# Side-chain substitutions in a nanobody against ALKBH2

The target is ALKBH2, a DNA oxidative demethylase, here from a protostome. The site of interest combines helix, strand and loop surfaces.

Target sequence: MLKIFFQVAFGDDGLSYKFSGNCLPSKPWETCPIIFELKKCVESVVGCSFNFVLVNRYKDGSDHMGEHRDDEKELDTQAPIASLSFGAVREFAFRHMDSRGKNAKSNIPKQKIDLYPGSLLLMEYPTNKFWYHSLPARKNVFGVRVNLTFRKMIKL

Starting nanobody: QLQLQESGPGLVKPSETLSLTCTVSGGSQDSFFYFWGWIRQPPGKGLEWIGDIFGGILTFYNPSLENRVTISVDTSKNQFSLKLSSVTAADTAVYYCARQEAFLDGGTASFVRGQGTLVTVSS

Here is the predicted structure of the unmutated complex.
Amino acid sequence: MLKIFFQVAFGDDGLSYKFSGNCLPSKPWETCPIIFELKKCVESVVGCSFNFVLVNRYKDGSDHMGEHRDDEKELDTQAPIASLSFGAVREFAFRHMDSRGKNAKSNIPKQKIDLYPGSLLLMEYPTNKFWYHSLPARKNVFGVRVNLTFRKMIKL
Amino acid sequence: QLQLQESGPGLVKPSETLSLTCTVSGGSQDSFFYFWGWIRQPPGKGLEWIGDIFGGILTFYNPSLENRVTISVDTSKNQFSLKLSSVTAADTAVYYCARQEAFLDGGTASFVRGQGTLVTVSS
Repeated sequence: MLKIFFQVAFGDDGLSYKFSGNCLPSKPWETCPIIFELKKCVESVVGCSFNFVLVNRYKDGSDHMGEHRDDEKELDTQAPIASLSFGAVREFAFRHMDSRGKNAKSNIPKQKIDLYPGSLLLMEYPTNKFWYHSLPARKNVFGVRVNLTFRKMIKL
Repeated sequence: QLQLQESGPGLVKPSETLSLTCTVSGGSQDSFFYFWGWIRQPPGKGLEWIGDIFGGILTFYNPSLENRVTISVDTSKNQFSLKLSSVTAADTAVYYCARQEAFLDGGTASFVRGQGTLVTVSS
């Protein structure tokens, strides 16, 4: 999937995010103390620890994220992914794998949710196993959105 | 009420560094709740996002400019600044500083922009 938005990562030493043959290494937590404070707040609410955060900046509604599942082998699939949103409201979409493409086996409705600033979305096992997620382009959205996606990564 | 004022030299020579300051007055200046940014409009063209800073430390830059741009905050003076290095005639534009709220869905009303300052890059 073509990426058309800005990303940066923070995390424990030696962790990285891999996508489409690219590697995004994490910056140390101490380089951005506010991100570390947000991590602690999210951990308190969620009840589990995270060691990595992906920061995505969408400049306006033309920046988007195509349908995918997080399938990197470094991801602990039993831990939730916690998505904290700031800035402009954007629609987030889920499509069940069995209702996708010309080989669709069922008529499961696409699910949509608006991600408001200050909201926390948890994606728990097994959602990422059965559902593709996306942030569709919305030409009528003009504001910046920043999303912090907290993850638990495993070293291989 | 919140006001943003750009300041800096209006003429910059090619290969030098363009340096602008935005002074923030009236209203909340807590950088944790806002994106503080710079945009520009080259003559006869649309607005181009340069970059912004969130939480006083987390910077986001337009990829086309990323190797030449620095945005920084001086909270003691209620200011944030832009430096754009190695300028050419293509960097001639009206430069605006701006603020957008991070925690509220404010739409257009939450976006505040300065009056703009023309910077000309010329020998």

All structures and binding effects here are computational predictions, with no experimental measurement behind them. Residues are numbered sequentially along each chain, not by an antibody scheme. Each trial alters the nanobody and is compared with the parent, the best design so far.

## Trial 1: F103S

The starting design has no reliably modelled pose, so its contacts are unknown. What happens when Phe103, in the CDR3 binding loop, shrinks to serine? The variant underperforms in silico. It also lacks a dependable pose, so contacts cannot explain the result.

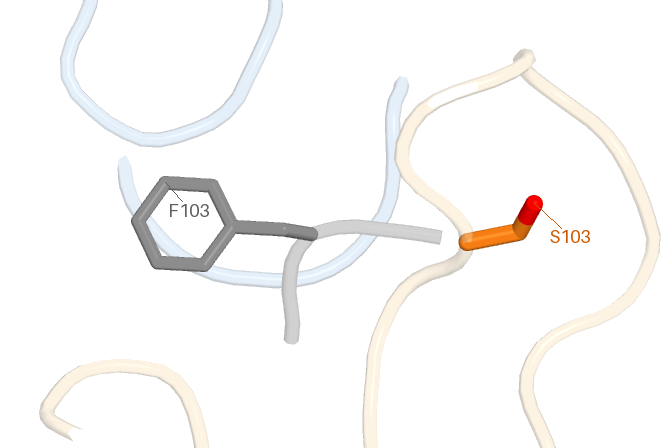
F103S, with the old binder laid onto the new pose, shows the old side chain in gray and the new in orange, with no target residue (blue in other close-ups) near enough to draw. Here and below, any dashes link polar atoms that lie close in one sampled model; a bond that most other predictions lack is treated as absent in the text.

## Trial 2: G107N and A109P

Does CDR3 benefit from asparagine in place of Gly107 and proline in place of Ala109? Together they are predicted to diminish binding. Both restrict backbone freedom, but no clear binding mode emerges.

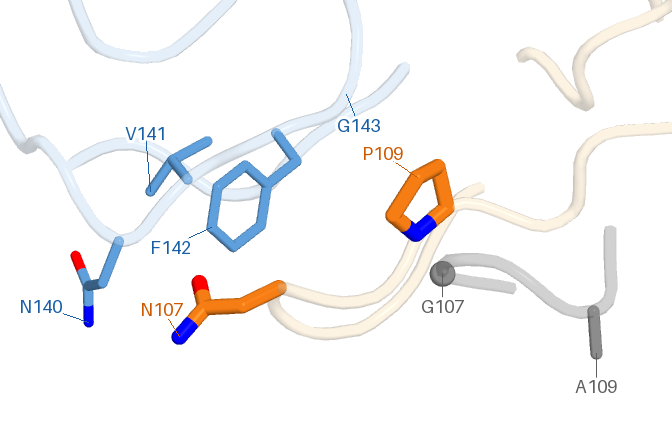
G107N and A109P near target Asn140 to Gly143, with the old binder laid onto the new pose.

## Trial 3: T59L and F103T

What if Thr59 in CDR2 becomes a greasier leucine while Phe103 becomes a small, polar threonine? The pair is predicted to be damaging. The nanobody's placement stays uncertain, and the two effects cannot be separated.

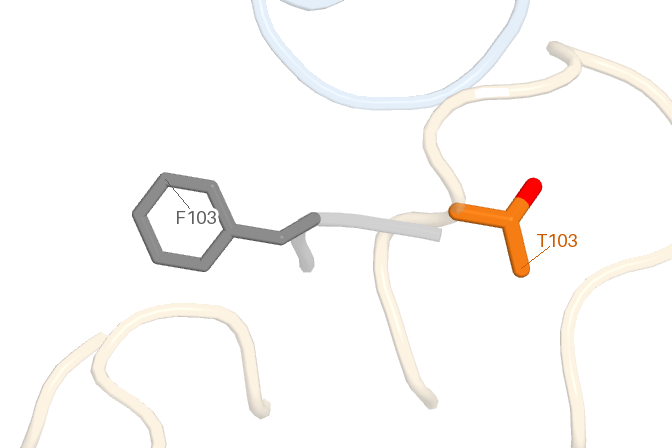
F103T, with the old binder laid onto the new pose and no target residue near enough to draw.

## Trial 4: F60N and Q100L

How does the design fare with asparagine for Phe60 in CDR2 and leucine for Gln100 in CDR3? It underperforms in silico, again with no trustworthy pose to interpret. The starting design remains the parent.

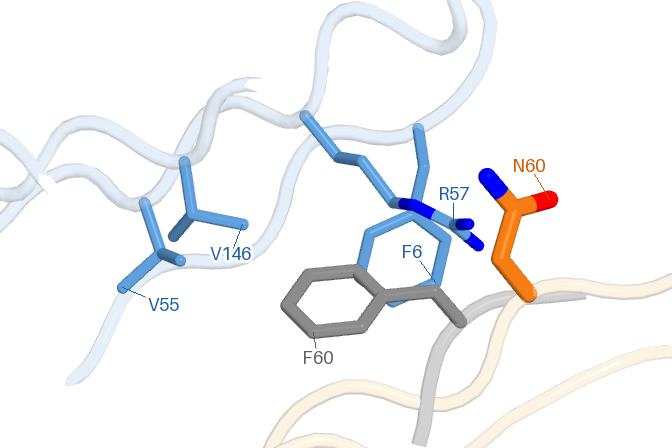
F60N beside target Phe6, Val55, Arg57 and Val146.

## Trial 5: I57E and G107N

What comes of replacing Ile57 in CDR2 with glutamate, alongside G107N? This combination is predicted to boost binding greatly, and it becomes the parent.

A defined pose now appears. Glu57 rests against target Pro33 and Ile34 and hydrogen-bonds to the Ile34 backbone, while Asn107 only grazes target Val141. An isoleucine side chain cannot make that hydrogen bond, which may explain the gain, though this comparison alone cannot divide the credit.

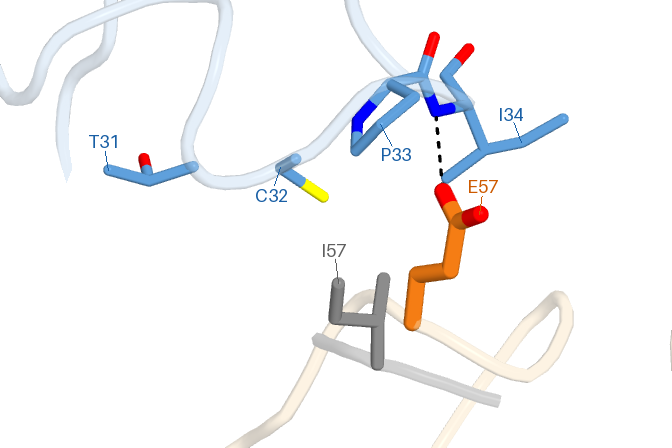
I57E beside target Thr31, Cys32, Pro33 and Ile34.

## Trial 6: F54V

Phe54 in CDR2 lies against target Phe86. Can valine do the same job? The substitution is predicted to be severely damaging. Val54 keeps no lasting contact, probably because it is too short to reach the target's ring. New packing of Asp105 on target Val89 and Asn107 on target Val141 does not compensate.

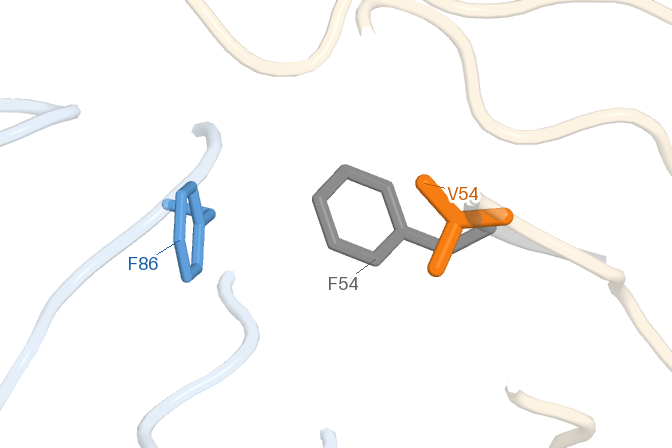
F54V beside target Phe86.

## Trial 7: A109P

Ala109 has no persistent contact with the target. What does proline do here? The variant outperforms the parent in silico and is carried forward.

Pro109 sits against target Phe142 and Gly143. Elsewhere, Phe35 meets target Gly87, Phe103 reaches target Pro117, and Leu104 gains a backbone hydrogen bond to Gly87. Proline plausibly holds CDR3 in a shape that fits. This design differs from the trial 2 variant only by I57E, suggesting that the CDR3 pair needs a suitable residue at position 57.

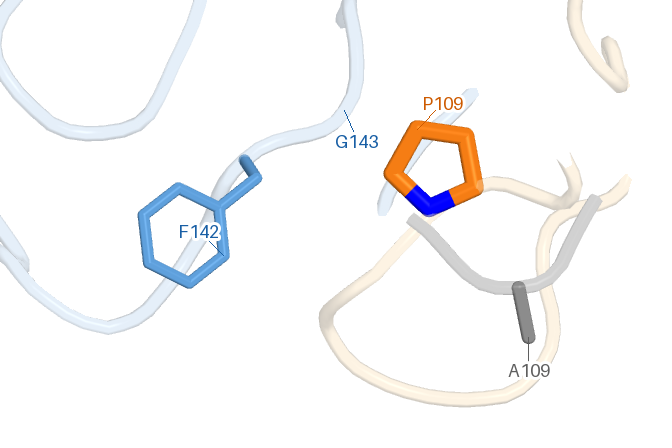
A109P beside target Phe142 and Gly143.

## Trial 8: F60N

Phe60 nestles among target Phe6, Val55, Arg57 and Val146. Does asparagine suit this spot? It is predicted to diminish binding sharply, and the pose becomes unreliable. A small amide probably cannot replace a ring in these largely nonpolar surroundings.

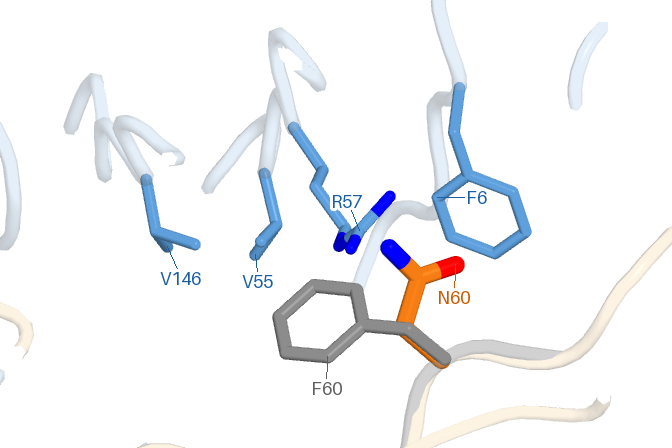
F60N laid onto the parent's pose, beside target Phe6, Val55, Arg57 and Val146.

## Trial 9: L104I

Leu104 touches target Ala88 and shares a backbone hydrogen bond with target Gly87. Does switching to its isomer, isoleucine, matter? In silico, the variant underperforms by a wide margin.

Ile104 touches both residues but lacks the hydrogen bond, and Asn107 loses its bond to the backbone of target Asn140. Isoleucine branches closer to the main chain, which may distort the loop.

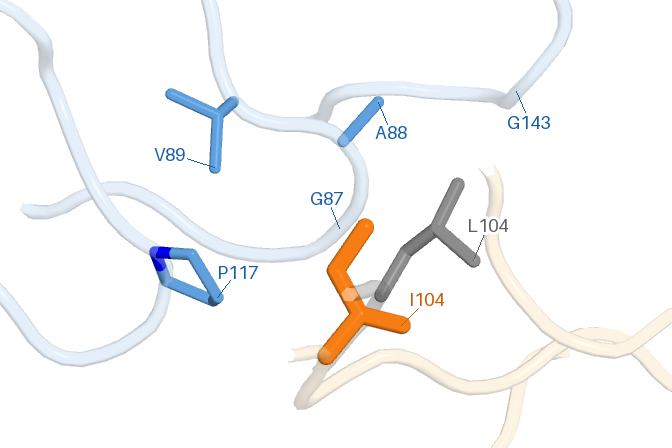
L104I beside target Gly87, Ala88, Val89, Pro117 and Gly143.

## Trial 10: D52W and T108Y

Asp52 in CDR2 forms a salt bridge with target Arg57, while Thr108 in CDR3 just brushes target Phe142. What if they become tryptophan and tyrosine? The pair is predicted to be highly damaging, leaving no credible pose. Lost charge pairing is a likely cause, but crowding by either ring could contribute.

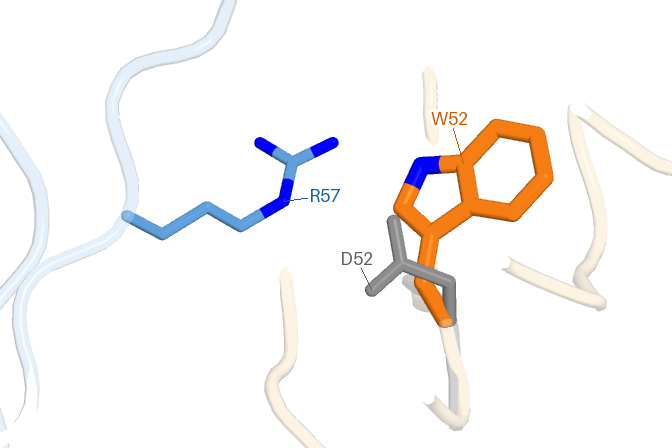
D52W laid onto the parent's pose, beside target Arg57.

## Trial 11: E57N

Glu57 contacts target Pro33 and Ile34 and bonds to the latter's backbone. How does a shorter, neutral asparagine compare? It is predicted to be advantageous, and this variant becomes the parent.

Asn57 makes the same contacts, so they do not explain the gain. They do suggest that this position needs hydrogen bonding more than negative charge.

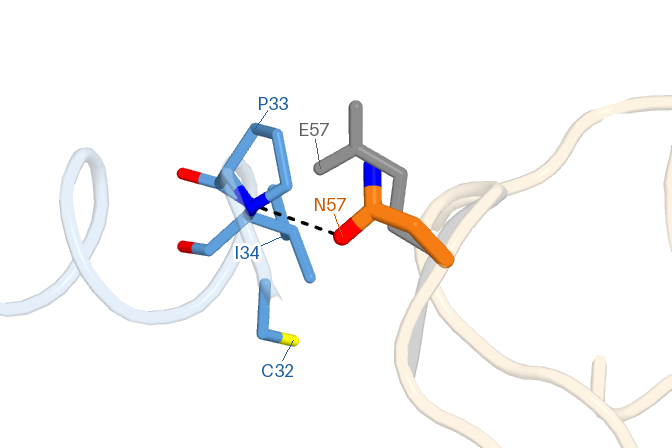
E57N beside target Cys32, Pro33 and Ile34.

## Trial 12: F54Y and P109L

Phe54 leans on target Phe86, and Pro109 on target Phe142 and Gly143. Can tyrosine and leucine take their places? The two are predicted to diminish binding substantially.

Tyr54 shifts to target Ile34, and Leu109 finds no stable partner. Binder Phe32 loses target Leu38 and Phe86, while binder Phe35 trades target Gly87 for Phe86. The added hydroxyl, a looser CDR3 or both could be responsible.

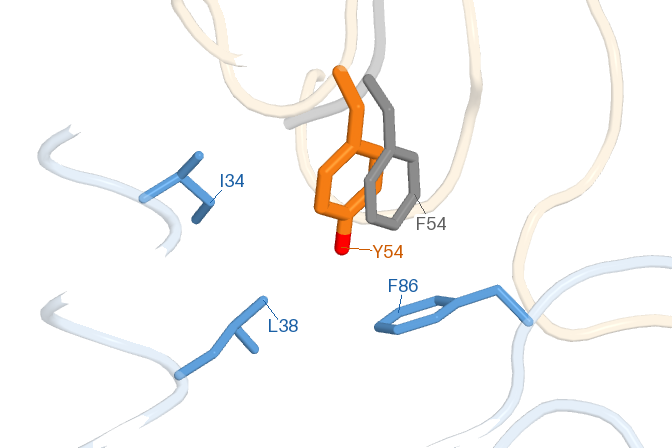
F54Y beside target Ile34, Leu38 and Phe86.

## Trial 13: L104I

In the Asn57 parent, Leu104 still touches target Ala88 and bonds to Gly87. How does isoleucine fare in this setting? It underperforms in silico.

This time Ile104 keeps the hydrogen bond and touches target Gly87, Ala88 and Gly143. However, binder Phe35 loses Gly87, and Gln100 and Asn107 lose bonds to the backbones of target Val144 and Gly143, respectively. Both isoleucine trials thus point to a disturbance of the surrounding loop.

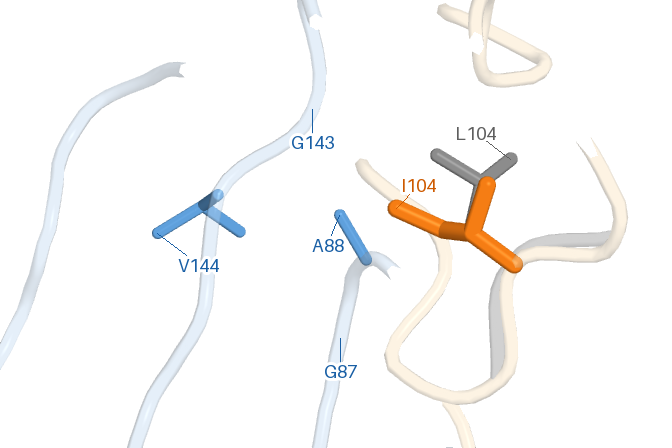
L104I beside target Gly87, Ala88, Gly143 and Val144.

## Trial 14: F35H

Phe35 in CDR1 covers target Gly87, Val144 and Val146. Will histidine's ring serve as well? The substitution is predicted to be very damaging, and the nanobody can no longer be placed with confidence. A smaller, polar ring is probably a poor match for the two valines.

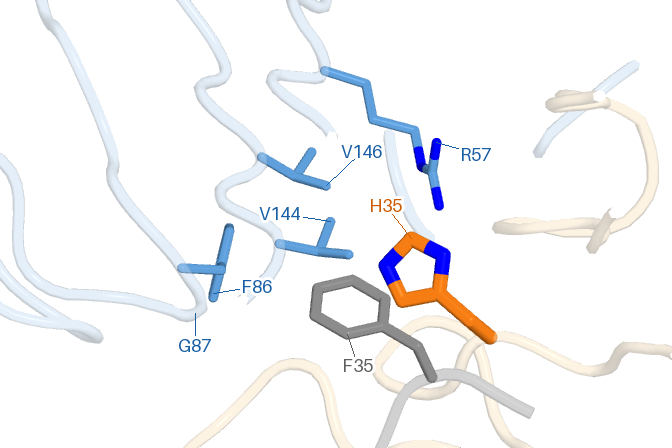
F35H beside target Arg57, Phe86, Gly87, Val144 and Val146.

## Trial 15: N57W

Asn57 lies against target Pro33 and Ile34, bonded to the Ile34 backbone. What would tryptophan's broad surface do there? It is predicted to diminish binding greatly, with no settled pose. The indole may be too bulky, and it lacks the hydrogen-bond-accepting oxygen that glutamate and asparagine share.

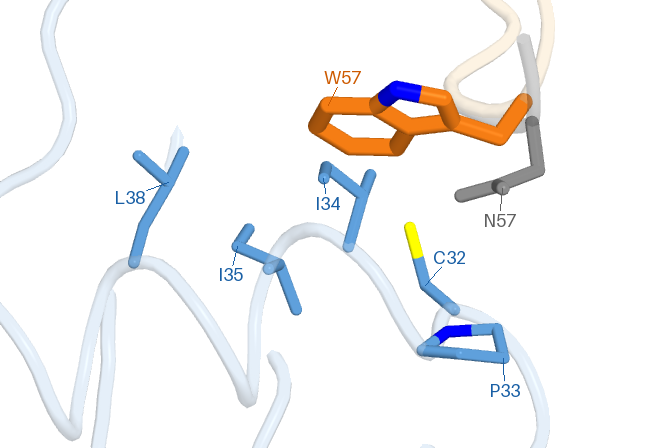
N57W beside target Cys32, Pro33, Ile34, Ile35 and Leu38.

## Trial 16: F103S

Phe103 now fits against target Phe86, Pro117 and Gly118. What does serine do in this parent? The variant underperforms heavily in silico.

Ser103 only skims target Val89, and both Ala102 and Leu104 lose their backbone hydrogen bonds to target Gly87. The ring likely provides packing of its own while aligning its neighbours.

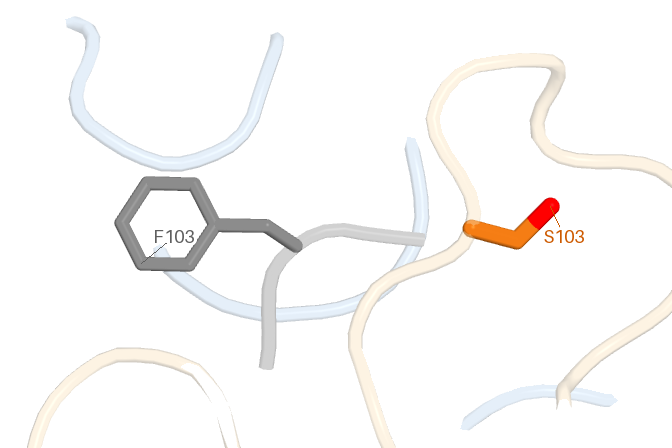
F103S, with the old binder laid onto the new pose and no target residue near enough to draw.

## What this target wants from a binder

The best design comes from trial 11. It carries I57N, G107N and A109P relative to the start, far outperforms it in silico, and has a confidently predicted interface.

Its sequence: QLQLQESGPGLVKPSETLSLTCTVSGGSQDSFFYFWGWIRQPPGKGLEWIGDIFGGNLTFYNPSLENRVTISVDTSKNQFSLKLSSVTAADTAVYYCARQEAFLDGNTPSFVRGQGTLVTVSS

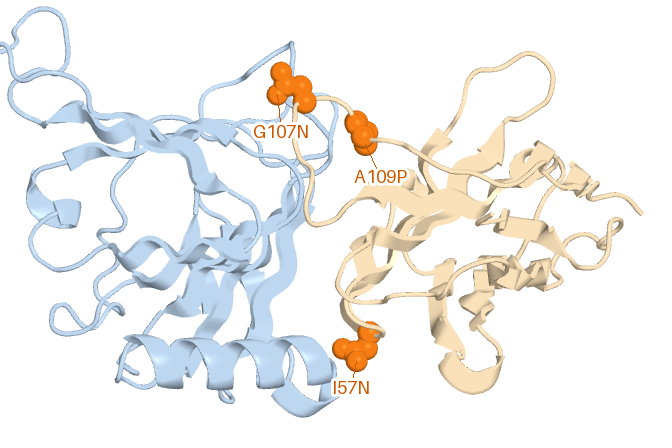
The whole complex, with the target pale blue, the nanobody pale orange and side chains that differ from the start as orange spheres.

The predictions favor phenylalanines over the target's nonpolar surface. Binder Phe32, Phe54 and Phe103 gather around target Phe86, while binder Phe35 and Phe60 cover the patch around target Val146. Binder Leu58 adds packing on target Phe10, Cys32 and Ile35. Target Arg57 meets an acidic partner in Asp52 and a ring in framework Trp49, though neither is tested alone.

They also favor hydrogen bonds to the target's backbone. A compact polar side chain at binder position 57, asparagine being the best tried, engages target Ile34. In CDR3, Ala102 and Leu104 pair with target Gly87, Gln100 with target Val144, and Asn107 with target Asn140, Phe142 and Gly143, with Pro109 probably steadying the loop.

The predictions argue against smaller or more polar replacements for binder Phe35, Phe54, Phe60 and Phe103, against tryptophan at 57, and against isoleucine at 104. Introducing large aromatics at 52 and 108 together is also disfavored.